Client: The target is FliS, a flagellar secretion chaperone from Clostridia.

Target sequence: MINAFQKNAYQRYQYNSVMSASPQQLLIMLLDGAIKFVRLGREDIKQKDMEGAHYNLSKAQDIVMELDESLDMDYDISQSLSGIYEFIYRQLIEANIKKDIKTLDQVELFLCDLKDTWVEALKTARKAEVQYGGK

Starting minibinder: MTFEELMEDVKSYVEGGEAEELVNSVKSTARDESLQQVFKYLDEYEKSGDEDYFDDFLDLLLDVLQ

This is the structural model for those sequences.
């Protein structure tokens, strides 16, 4: 509470970014969710909680499917993005069936790389708009 | 195409001045009312660290995107 004013200003900055966000910001938050569920599912496997692993990894699968469904296929790049999401989805299903920690480690890296690429794309698109007159 | 080849294609849009095309490839799905509740759960999660709020945020966000 004591530093609430300063914390609220920082949180409002991030919150305003999300509130003014396009679907792309919501997509980044979905990627964070998928990464969380992969990490939880991997931990569940290490603790031999196979029901928990199935639940958490199935949530990650659901998120990746929603990401694929969010693509506007009128854009050429969406074919490459869909290929990426489909690949990750298949890896998640296989890892969930086999309870394969090594595959989950790879999926986490793929999701993090994809998230970082989206974040960079948003920054680059906003910077280009400002520098080239905002058309 | 391998995963790495697909990722290189996507990253080339960012590096090659086509980042706006990549950003615009996501469908518009937002309804202001649904997004307000999504942001409320996110705000509660950031304040409390309570994972139940993050789960509620994800559940509602996935519902909105359908």
């Amino acid at each position: 509470m004591i530093n609430a004013f300063q914390k609220n200003a920082y949180q409002r900055y991030q919150y305003n970014s999300v509130m003014s966000a396009s679907p792309q910001q919501l997509l980044i938050m979905l990627l964070d969710g998928a990464i969380k569920f992969v990490r939880l599912g991997r931990e569940d496997i290490k603790q031999k909680d196979m029901e928990g692993a199935h639940y958490n990894l199935s949530k990650a699968q659901d998120i990746v499917m929603e990401l694929d469904e969010s693509l506007d296929m009128d854009y050429d790049i969406s074919q490459s993005l869909s290929g990426i999401y489909e690949f990750i989805y298949r890896q998640l299903i296989e890892a969930n069936i086999k309870k394969d920690i090594k595959t989950l480690d790879q999926v986490e890296l793929f999701l993090c790389d994809l998230k970082d690429t989206w974040v960079e794309a948003l920054k680059t698109a906003r910077k280009a708009e400002v520098q080239y007159g905002g058309k | 195409m391998t995963f790495e080849e697909l990722m290189e294609d996507v990253k080339s849009y960012v590096e090659g001045g086509e980042a706006e095309e990549l950003v615009n490839s996501v469908k518009s799905t937002a309804r202001d009312e649904s997004l307000q509740q999504v942001f409320k759960y996110l705000d509660e999660y950031e304040k409390s660290g309570d994972e139940d709020y993050f789960d509620d945020f994800l559940d509602l966000l996935l519902d909105v995107l359908q």

The structures and binding outcomes here are all computed predictions, with no affinity measurements behind them.

The first trial mutates the binder with N24W in helix 2, F39L in helix 3 and Q66N at the tail. What happens?

Consultant: The predicted effect is strongly negative. N24 originally lies against the target's Y75, F39 meets its V18, and Q66 grazes its E66. The mutant has no reliable modelled placement, so the cause stays open.

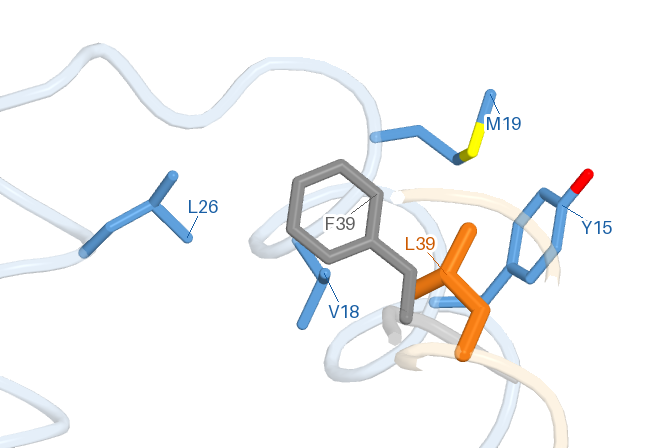
F39L near the target's Y15, V18, M19 and L26, with the old side chain gray, the new one orange and target residues blue. Dashes in these pictures mark polar contacts in a single prediction; the discussion ignores those that don't recur across predictions.

Client: What about E15D in helix 1, with L22F and V23I in helix 2?

Consultant: They are predicted to diminish binding sharply. E15 has no lasting partner, but L22 and V23 sit in a greasy patch around the target's W118 and A121. Changing their shapes might spoil that fit, though the new complex is too uncertain to tell.

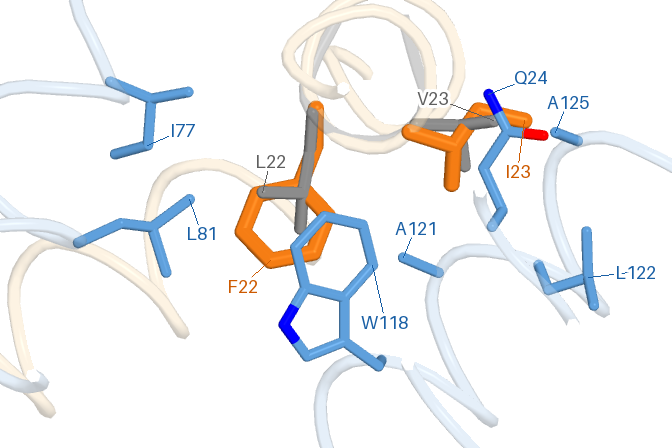
V23I and L22F among the target's Q24, L81, W118 and A121.

Client: And L65F, in helix 4?

Consultant: It is predicted to be helpful and becomes the incumbent. Leucine reaches only the target's L30, whereas phenylalanine also meets P23, L26, L27, E66, L67 and S70. The broad ring seems to fill a largely hydrophobic hollow that leucine leaves partly empty.

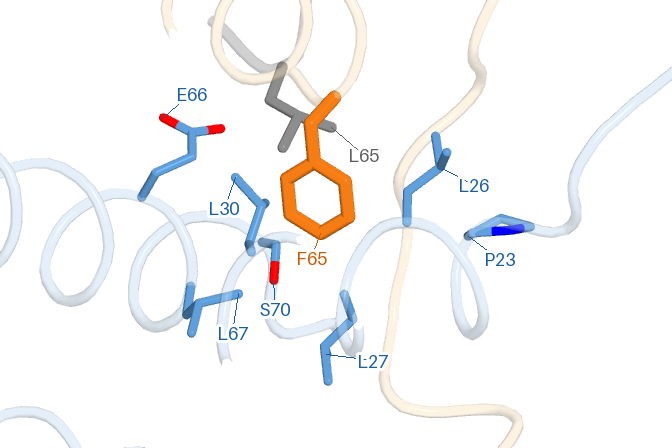
L65F with the target's L26, L27, L30 and L67.

Client: How do Y13H in helix 1 and L58F in helix 4 compare with that?

Consultant: The pair is predicted to be harmful. H13 keeps tyrosine's contact with the target's I77, but is less hydrophobic. F58 retains the target's F37 and I63, trading K59 for M29, L30 and G33. The ring may crowd that site, but either mutation could be responsible.

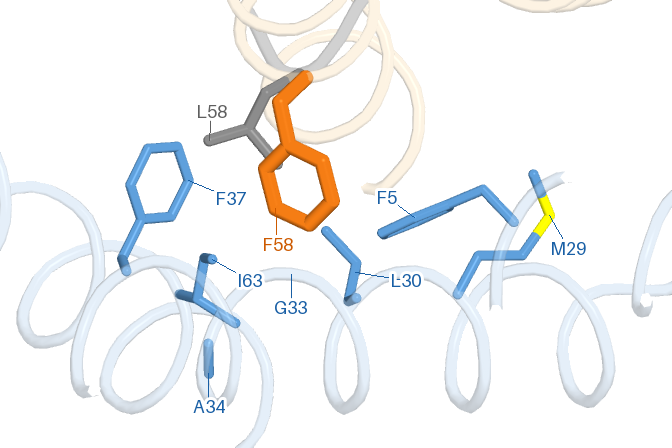
L58F amid the target's M29, L30, G33, F37 and I63.

Client: What comes of N24A with Q66R?

Consultant: Together they are predicted to boost binding, and both carry forward. Alanine still touches the target's Y75 and generally suits a helix better than asparagine. Arginine adds a salt bridge to the target's E66, which glutamine only leans against. Either could account for the gain.

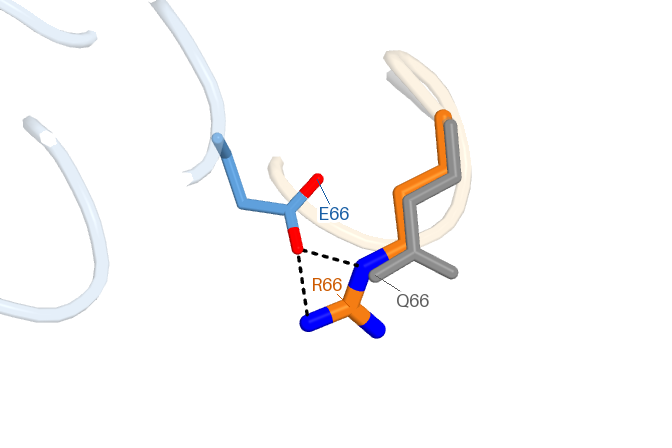
Q66R beside the target's E66.

Client: Suppose the trial is S25T in helix 2 with L35R in helix 3?

Consultant: The predicted effect is negative. T25 preserves the backbone hydrogen bond to the target's D72 and reaches its L81. R35 keeps leucine's contacts and adds hydrogen bonds to the target's backbone at V18, M19 and A21. Those look like gains, but the binder's F39, F54 and L58 each lose a hydrophobic contact, which may outweigh them.

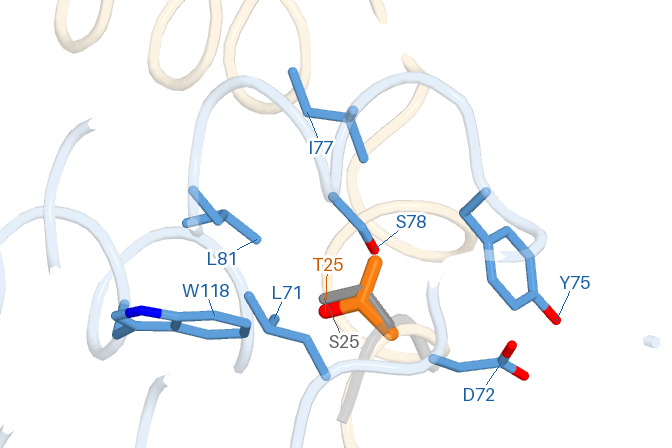
S25T near the target's D72, Y75 and L81.

Client: What about D9K in helix 1, together with F39Q and L58I?

Consultant: This set is predicted to be helpful, giving a new incumbent. K9 gives up aspartate's hydrogen bond to the target's S80 and rests against I77. I58, like leucine, touches the target's F37 and I63. Q39 loses the target's M29 but hydrogen bonds to its backbone at Y15 and V18. An amide can satisfy exposed backbone as phenylalanine cannot, though its share of the gain is unknown.

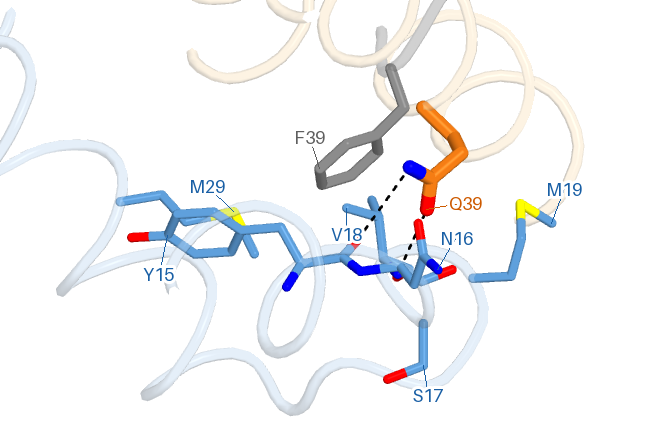
F39Q alongside the target's Y15, V18 and M29.

Client: How does the binder fare with A24K, S25A and, in helix 4, L62F?

Consultant: Binding is predicted to diminish greatly. Positions 24 and 25 keep their partners, and F62 adds the target's D62 to leucine's L30, I63 and E66. However, the binder's loop loses contacts with the target's P23, Q24 and E69, suggesting a disturbed fit that can't be traced to one mutation.

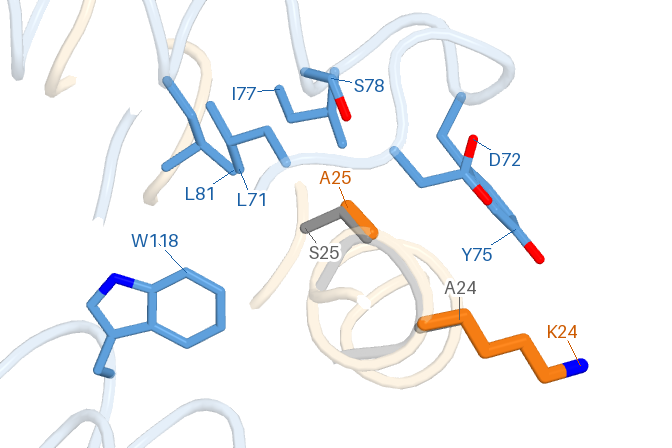
S25A and A24K near the target's D72 and Y75.

Client: Take F3I in helix 1, V23Y, and V26L in the loop after helix 2.

Consultant: They are predicted to be very harmful. The smaller I3 no longer reaches the target's I88. Y23 exchanges the target's A121 and L122 for W118 and A125 and loses a backbone hydrogen bond to Q24, while L26 leaves the target's P23. Plausibly one site is underfilled and the other overfilled.

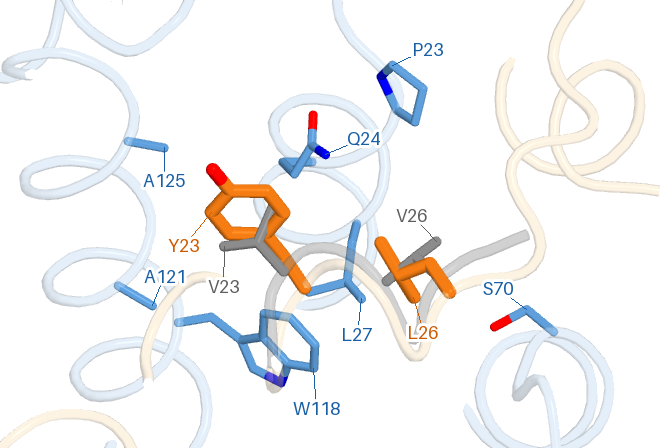
V23Y and V26L around the target's P23, Q24, W118 and A125.

Client: And A19V in helix 2, with K27L in that loop?

Consultant: A large negative effect is predicted. Leucine keeps the backbone pairing with the target's S70 but loses lysine's hydrogen bond to the E69 backbone. V19 gains the target's A121 while the binder's L22 and V23 lose it, so the bulkier residue may be propping helix 2 away.

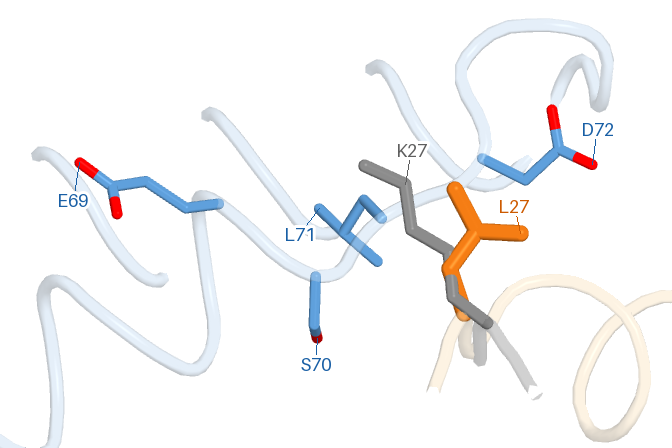
K27L beside the target's E69, S70, L71 and D72.

Client: What does E15R do alone?

Consultant: It is predicted to diminish binding severely. Neither side chain holds a steady contact with the target, and the small shifts elsewhere don't explain the result. Reversing the charge might alter the binder's own stability or its longer-range electrostatics.

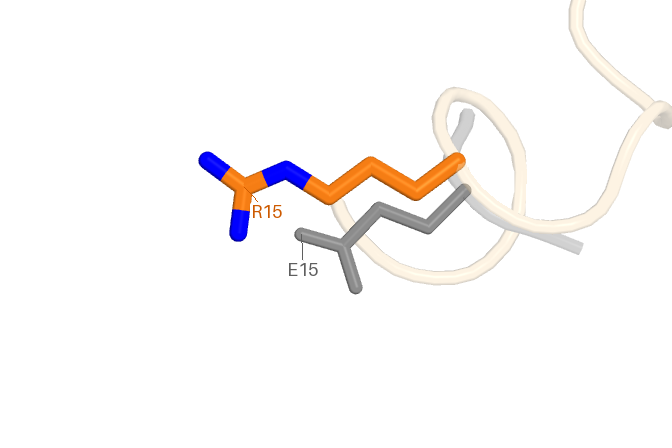
E15R, with no target residue close enough to draw.

Client: How about L35F with F57L in helix 4?

Consultant: The predicted effect is heavily negative. Position 57 touches the target's M29 either way. F35 gains the target's A21 but abandons V18 and M19, and the binder's Q39 loses its hydrogen bond to V18. A rigid ring may fit poorly against this loop of the target.

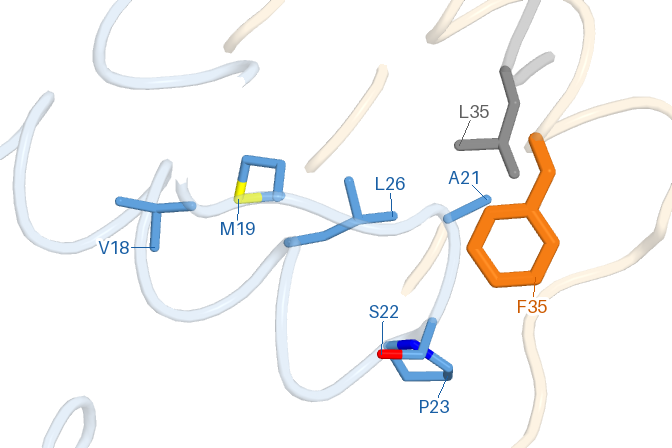
L35F near the target's V18, M19, A21 and L26.

Client: What if L22F is paired with D55N in helix 4?

Consultant: That is predicted to be highly harmful. N55 loses aspartate's hydrogen bond to the target's Y55 and hardly reaches it. F22 keeps leucine's partners, but neighboring V23 and V26 lose contacts. Both trials containing L22F fare badly, which hints at crowding without isolating it.

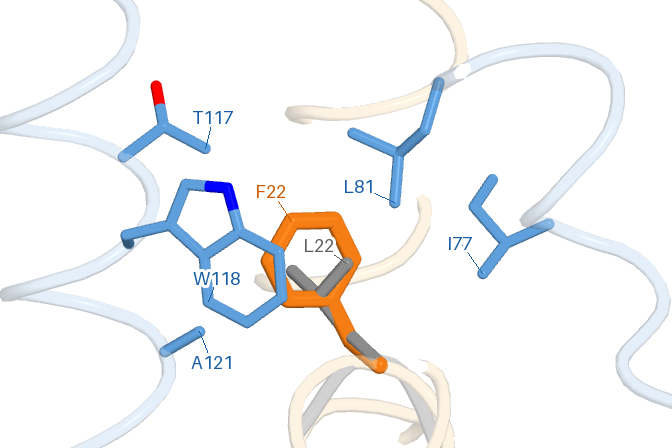
L22F among the target's I77, L81, W118 and A121.

Client: And S25T with E46A in helix 3 and D52K in helix 4?

Consultant: Predicted binding diminishes steeply. T25 again reaches the target's L81, and position 52 has no stable partner before or after. A46 touches the target's Y13 but forfeits glutamate's salt bridge to R12. That loss is a plausible cause, although the charge reversal at 52 could also matter.

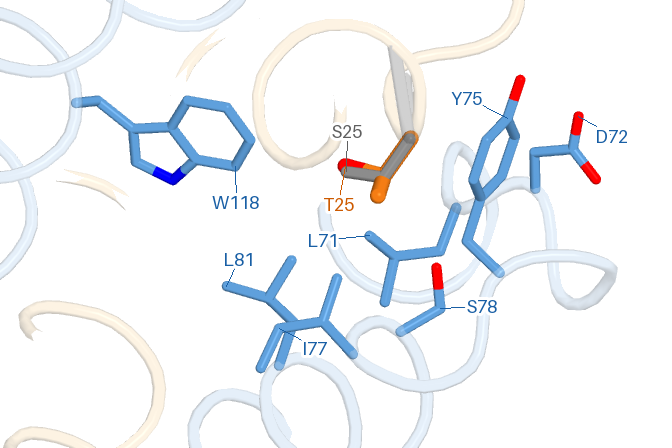
S25T with the target's D72, Y75 and L81.

Client: What happens when V23L accompanies L35R?

Consultant: The predicted effect is positive, and both enter the incumbent. L23 keeps valine's contacts and extends to the target's W118. R35 gives up the target's L26 but hydrogen bonds to its backbone at V18 and A21. Since L35R also appears in a losing trial, the gain may come from V23L or depend on the surroundings, which now include Q39.

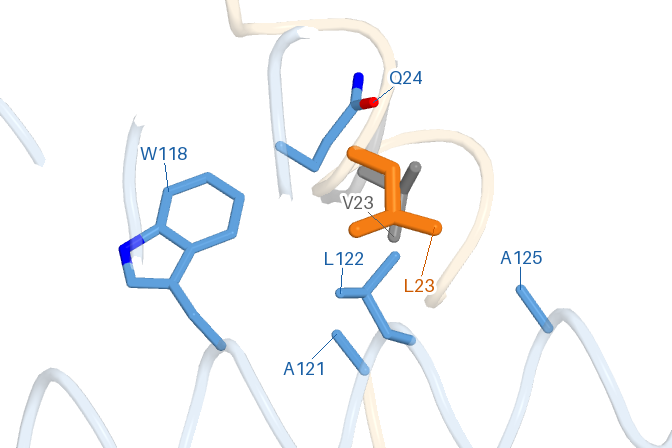
V23L among the target's Q24, W118, A121 and L122.

Client: How does V64I in helix 4 do?

Consultant: It is predicted to be harmless but no real help, so the incumbent stays. Isoleucine settles against the target's L26, which valine only brushes, apparently too small a gain to matter.

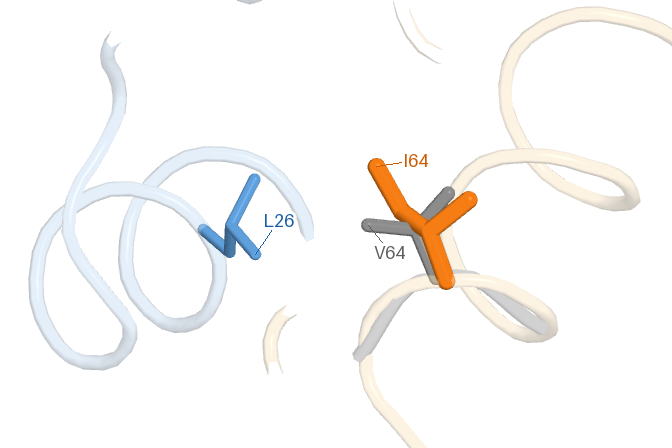
V64I next to the target's L26.

Client: And L6K in helix 1 with S25T?

Consultant: The predicted effect is neutral, and neither is kept. K6 covers the target's S80, G83 and I84 as leucine does, presumably using its hydrocarbon stem. T25 adds the target's L81 once more, so that mutation is evidently tolerable in this setting.

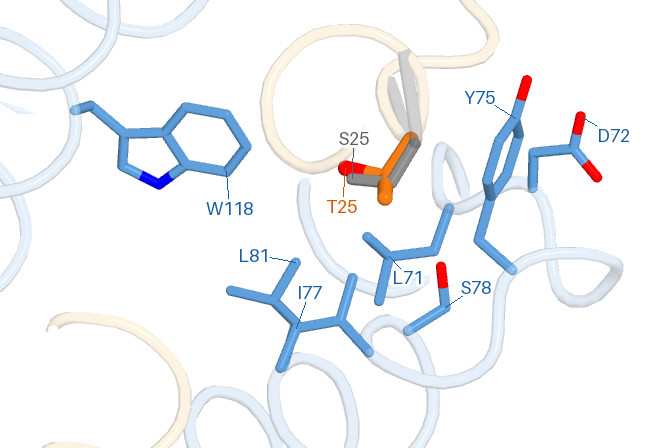
S25T close to the target's D72, Y75 and L81.

Client: Which design is best overall?

Consultant: The one carrying D9K, V23L, N24A, L35R, F39Q, L58I, L65F and Q66R. It is predicted to bind far better than the start, with a confidently modelled interface.

Final sequence: MTFEELMEKVKSYVEGGEAEELLASVKSTARDESRQQVQKYLDEYEKSGDEDYFDDFIDLLLDVFR

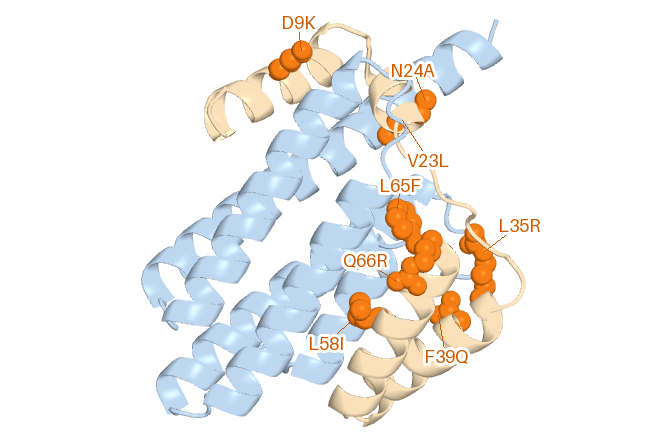
The final complex, with the target pale blue, the binder pale orange and side chains that differ from the start as orange spheres.

Client: So what does this target want from a binder?

Consultant: The predictions favor well-fitted hydrophobic side chains in two regions. In one, the binder's F3, M7, V10, L22 and L23 cover the target's surface around I77, I84, F110 and W118. In the other, the binder's F54, I58, L61, L62 and F65 cover the target's L26, L30, F37 and I63. The ring at 65 is the only gain isolated to one mutation.

Around these regions, the favored design pairs its backbone at 25 and 27 with the target's D72 and S70, and offers hydrogen bond donors at 35 and 39 to the backbone near the target's V18. It also matches charges, with the binder's K11, E46, E51, D59 and R66 meeting the target's D113, R12, K36, K59 and E66, respectively.

The predictions argue against arginine at 15. More tentatively, because these mutations come in groups, they disfavor rings at 22, 23, 35, 58 and 62, extra bulk at 19 and 26, shrinking F3, and removing the polar contacts of K27, E46 or D55.